The target is a putative bacterial amino-acid racemase.

Target sequence: MNGTPLHVGIVACSAEGAALCYRTLCAEGAQRLGPHAHPEISLHTHSLADYVACLDRGDLPGIGALMLSSADKLARAGADFLICPDNTIHQALGHVLPRSPLPWLHIAGEVAAQAAARSYRRIGLLGTRWLVESRVYPDKLEERGLHWLRPPEDDRAALGRIIMDELVYGVFKPDSVARLQGIIERLRDAGCDAVVLGCTELPLVLGDGNCALPTLDSTRILARAALARALRAG

Starting minibinder sequence: RRRELYKRYFNRLIISGNEAFLAQEDSSEADVDAAGDAVLAEVMAEYRAEAGSLEEDFARQLRDRRELLRDNFLQMRAERRAQ

All structures and effects on binding described here are computed rather than measured.

Round 1 changes the binder's Lys7 to Trp and Asn72 to Leu. Lys7, on helix 1, forms a salt bridge with the target's Glu185 and touches its Asn210, while Asn72, on helix 3, rests against target Leu204. In silico, affinity falls far below that of the parent, the best design so far. The variant cannot be placed reliably on the target. Losing the salt bridge may contribute, but the two effects cannot be separated.

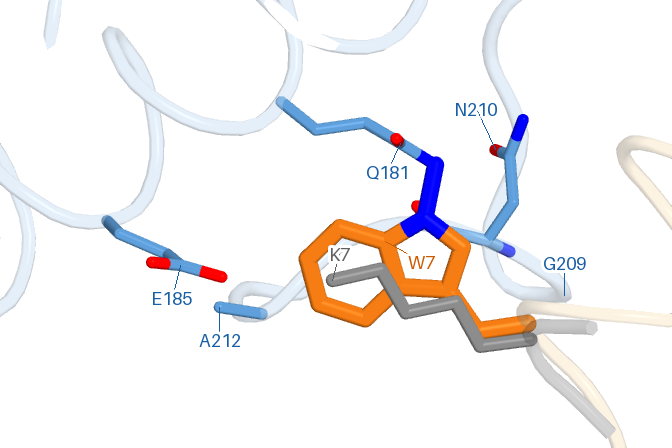
Lys7 to Trp near target Gln181, Glu185 and Asn210, with the old side chain gray, the new one orange and target residues blue. Dashes in these pictures mark polar contacts in a single prediction; a bond that most other predictions lack is treated as absent in the text.

Round 2 tries Asn72 to Val alone, beside target Leu204. This form is predicted to grip the target far less tightly, and no dependable bound structure emerges. Valine's branched, nonpolar side chain may suit neither the helix nor the neighborhood of target Glu16.

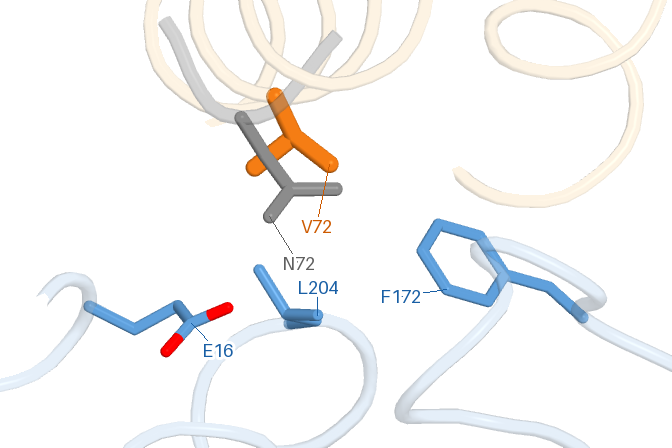
Asn72 to Val, with target Glu16, Phe172 and Leu204.

Round 3 pairs Phe10 to Gln with Ile15 to Glu on helix 1. Phe10 lies against the target's Gly209 and Asn210, and Ile15 against its Phe172 and Pro174. The resulting binder greatly underperforms the parent in the predictions. Its placement is uncertain, but polar side chains probably cover these target loops poorly.

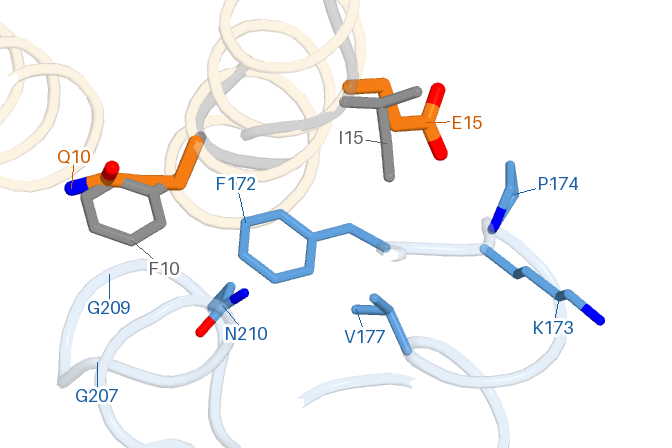
Phe10 to Gln and Ile15 to Glu, overlaid on the parent's pose near target Phe172, Pro174, Gly209 and Asn210.

Round 4 combines Asn11 to His with Asn72 to Ser. Asn11, on helix 1, hydrogen-bonds to the target's Gln181 and Asn210, and Asn72 touches its Leu204. Computed affinity drops steeply, leaving no trustworthy complex to inspect. Histidine might disrupt the hydrogen bonds, or serine might be too small to pack well.

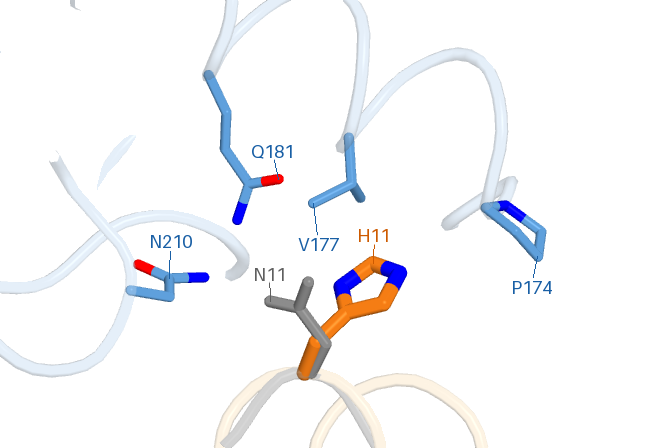
Asn11 to His, overlaid on the parent's pose near target Gln181 and Asn210.

Round 5 makes Leu68 to Ser and Met76 to Asn on helix 3. Leu68 contacts the target's Leu204, and Met76 its Tyr169 and Gly170. The modelled grip is much weaker, with no clear binding arrangement. Lost hydrophobic packing at either site could be responsible.

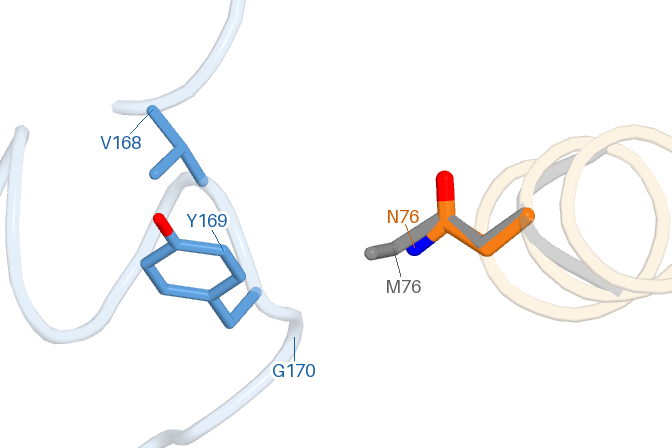
Met76 to Asn, overlaid on the parent's pose near target Tyr169 and Gly170.

Round 6 tests Lys7 to Arg and Phe10 to Tyr, replacing the partner of target Glu185 and the ring over target Gly209 and Asn210. This binder is predicted to perform like the parent, which stays in place. Arg7 keeps the salt bridge and hydrogen-bonds to target Gln181, while Tyr10 covers the same loop. Preserving the charge and the ring appears sufficient.

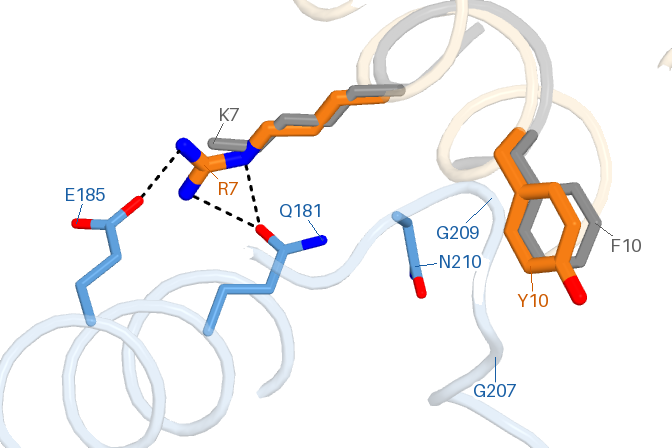
Lys7 to Arg and Phe10 to Tyr, with target Gln181, Glu185, Gly209 and Asn210.

Round 7 introduces Lys7 to Glu and Leu68 to Met, where the old residues meet target Glu185 and Leu204, respectively. In silico, affinity declines sharply, and the binder's position is unresolved. Repulsion between Glu7 and target Glu185 is a plausible cause, though methionine may share the blame.

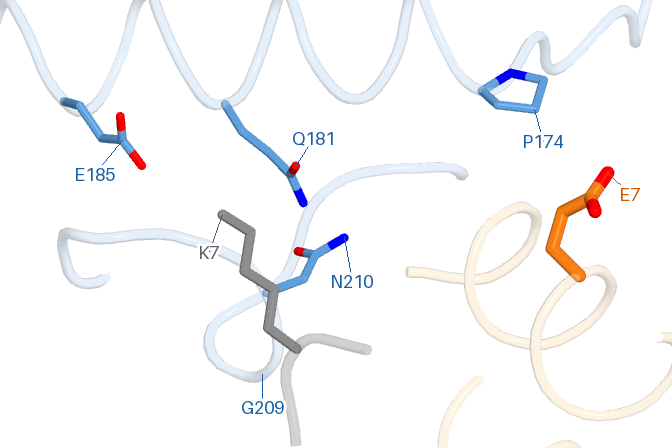
Lys7 to Glu, overlaid on the parent's pose near target Gln181, Glu185 and Asn210.

Round 8 changes Ile15 to Pro and Leu68 to Tyr. Ile15 sits against the target's Phe172 and Pro174, and Leu68 against its Leu204. This form is expected to hold on far less tightly, and it finds no convincing fit. Proline may distort helix 1, and tyrosine may crowd its neighbors.

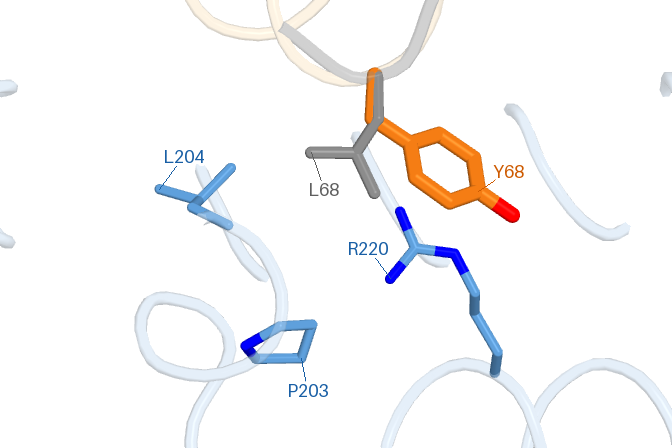
Leu68 to Tyr, overlaid on the parent's pose near target Pro203, Leu204 and Arg220.

Round 9 tries Asn72 to His, again beside target Leu204. Predicted performance matches the parent's, so the mutation is not kept. His72 retains that contact and hydrogen-bonds to target Glu16. Elsewhere, binder Phe10 reaches target Gly207, while binder Met76 leaves target Tyr169 and Gly170. The gains and losses may cancel.

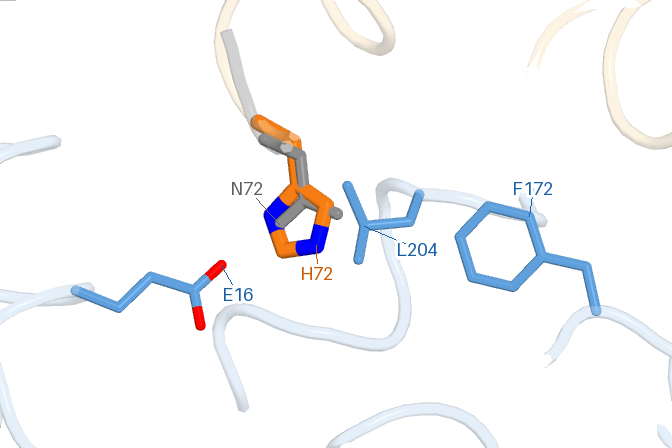
Asn72 to His, with target Glu16, Phe172 and Leu204.

Round 10 makes Asn18 to His on helix 1. Asn18 hydrogen-bonds to the backbone of target Gly170 and touches target Phe172. Computed affinity is on par with that of the parent, which remains the starting design. Histidine preserves both interactions, and its added packing against Gly170 seems to bring little.

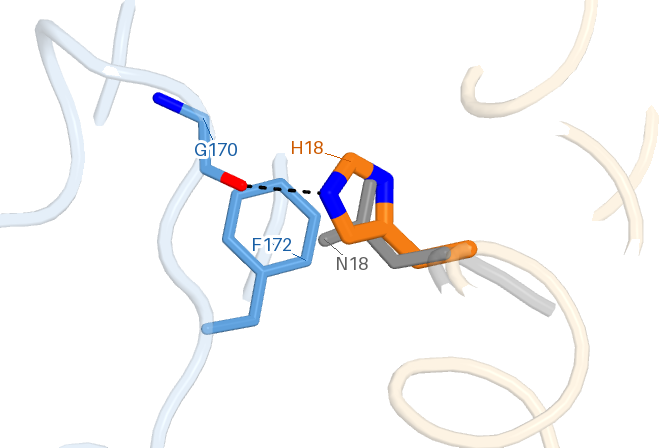
Asn18 to His, with target Gly170 and Phe172.

Round 11 combines Arg65 to Gln and Gln75 to Phe on helix 3. Arg65 hydrogen-bonds to the backbone of target Pro203 and Leu204, while Gln75 only grazes target Ala15, Glu16, Ala19 and Arg23. This form is predicted to grip more tightly and becomes the parent.

Gln65 keeps the backbone bonds, so they do not require a positive charge, and Phe75 settles against target Ala15 and Glu16. Binder Lys7 also gains a backbone hydrogen bond with target Gly209, and binder Phe10 and Leu68 reach target Gly207 and Pro203, respectively. Alanine's small side chain plausibly leaves room for a ring to lie against the target helix, but neither mutation is tested alone.

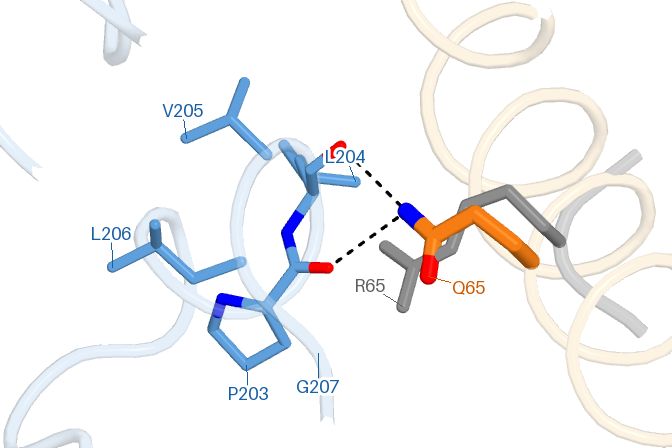
Arg65 to Gln, with target Pro203, Leu204 and Val205.

Round 12 tests Asn18 to Gln, at the contact with target Gly170 and Phe172. The binder bearing it outperforms the parent in the predictions and takes its place. Gln18 keeps the same interactions. Elsewhere, binder Asn72 bonds to target Glu16 and binder Phe75 reaches target Ala19, while binder Ile14 and Met76 lose touch with target Phe172 and Tyr169, respectively. The longer amide may let the binder settle differently, but its own contacts do not explain the gain.

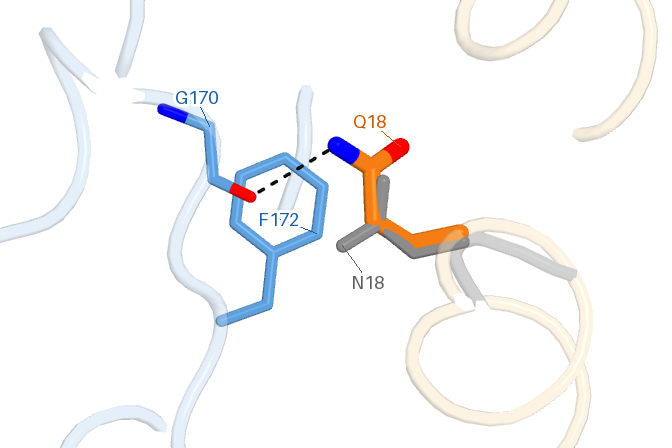
Asn18 to Gln, with target Gly170 and Phe172.

Round 13 pairs Leu68 to Lys with Asn72 to His. Leu68 touches target Pro203 and Leu204, while Asn72 now bonds to target Glu16 as well as touching Leu204. In silico, affinity improves, and both mutations carry forward.

His72 keeps asparagine's contacts. Lys68 forms a salt bridge with target Asp217 and lies along target Arg220, despite their like charges. Since histidine alone made little difference earlier, the salt bridge is an attractive explanation, although that test used a different parent.

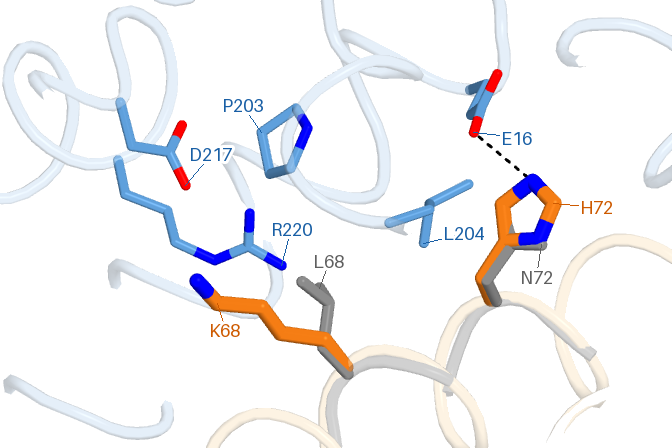
Leu68 to Lys and Asn72 to His, with target Glu16, Leu204, Asp217 and Arg220.

Round 14 tries Phe10 to Leu, replacing the ring over target Gly207, Gly209 and Asn210. The modelled grip is about as tight, and the parent stays. Leu10 loses the Gly207 contact but keeps the others, suggesting that a sizeable hydrophobic side chain can stand in for the ring.

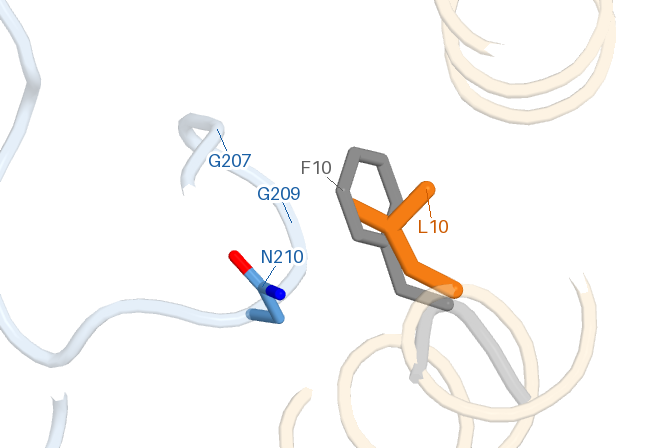
Phe10 to Leu, with target Gly207, Gly209 and Asn210.

Round 15 combines Phe10 to Thr, over that same loop, with Gln18 to Ile, at the contact with target Gly170 and Phe172. This binder is predicted to fall far short of the parent and is dropped. Thr10 still touches target Gly209 and Asn210, and Ile18 touches Phe172, but its side chain cannot hydrogen-bond to Gly170. Binder Gln61 also loses its bond to the backbone of target Gly209. The missing bonds and threonine's smaller surface could all contribute.

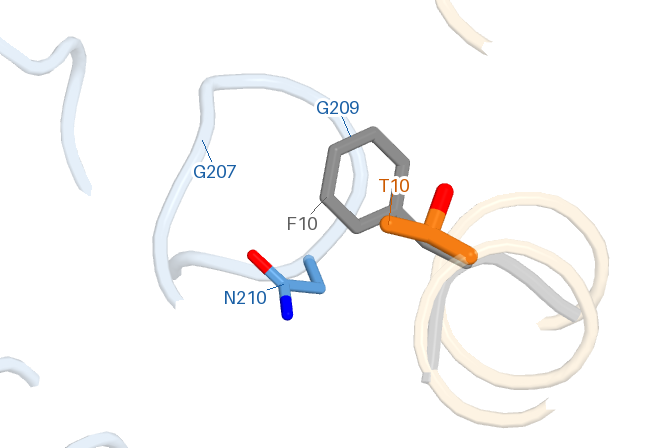
Phe10 to Thr, with target Gly207, Gly209 and Asn210.

Round 16 joins Phe10 to Leu with Phe58 to Arg. Phe10 covers the target loop around Gly209, whereas Phe58, on helix 3, has no lasting contact with the target. Computed affinity declines, and the parent is retained.

Leu10 packs as before, and Arg58 makes no persistent contact either. Although binder Tyr6 reaches target Gly209, binder Gln61 and Gln65 lose their bonds to target Gly209 and Pro203, respectively, and binder Lys68 loses its salt bridge. Because leucine alone was tolerated, arginine is the likelier cause, perhaps by disturbing the binder's own packing.

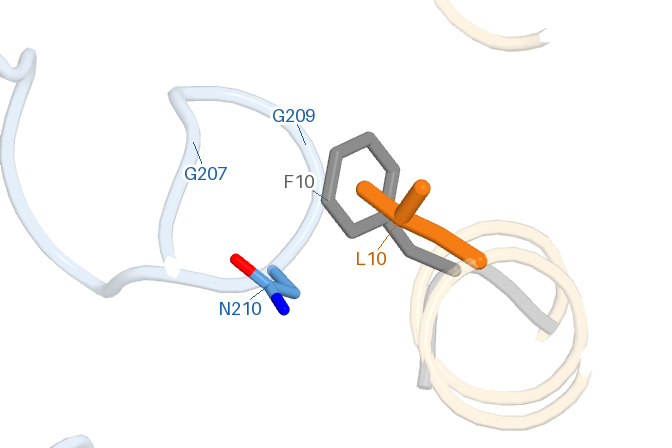
Phe10 to Leu beside target Gly207, Gly209 and Asn210.

The best design overall comes from round 13 and is predicted to bind far better than the start. It carries Asn18 to Gln, Arg65 to Gln, Leu68 to Lys, Asn72 to His and Gln75 to Phe.

Final sequence: RRRELYKRYFNRLIISGQEAFLAQEDSSEADVDAAGDAVLAEVMAEYRAEAGSLEEDFARQLRDQREKLRDHFLFMRAERRAQ

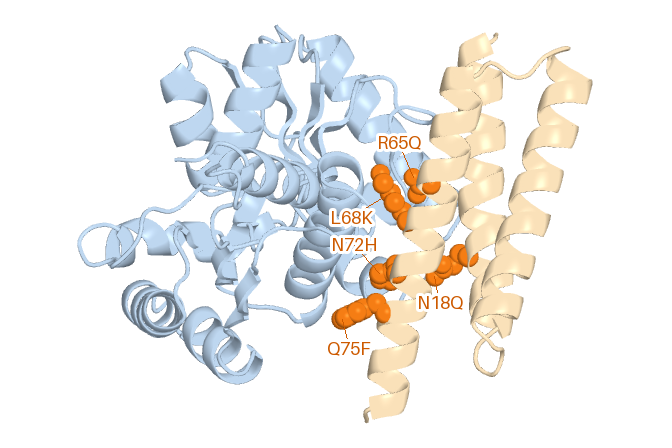
The final complex, with the target pale blue, the binder pale orange and side chains that differ from the start as orange spheres.

Against this target, the predictions favor a binder that combines hydrophobic packing with well-placed polar bonds. On helix 1, that means lysine or arginine at position 7 for target Glu185, and an aromatic residue or leucine at 10 over target Gly209 and Asn210. Asparagine at 11 bonds to target Gln181 and Asn210, and isoleucines at 14 and 15 cover target Phe172, Pro174 and Val205. Position 18 favors a hydrogen-bond donor for the backbone of target Gly170, with glutamine the best of those tried.

On helix 3, the favored design uses glutamines at 61 and 65 to engage the target backbone and leucine at 69 against target Phe172. Lysine at 68 pairs with target Asp217, histidine at 72 bonds to target Glu16, and phenylalanine at 75 covers target Ala15 and Ala19.

The clearest thing to avoid is valine at binder position 72. With less certainty, because the mutations came in pairs, the predictions also argue against removing the positive charge at 7, putting glutamine or threonine at 10, placing glutamate or proline at 15, giving up the hydrogen bond at 18, or replacing binder Phe58 with arginine.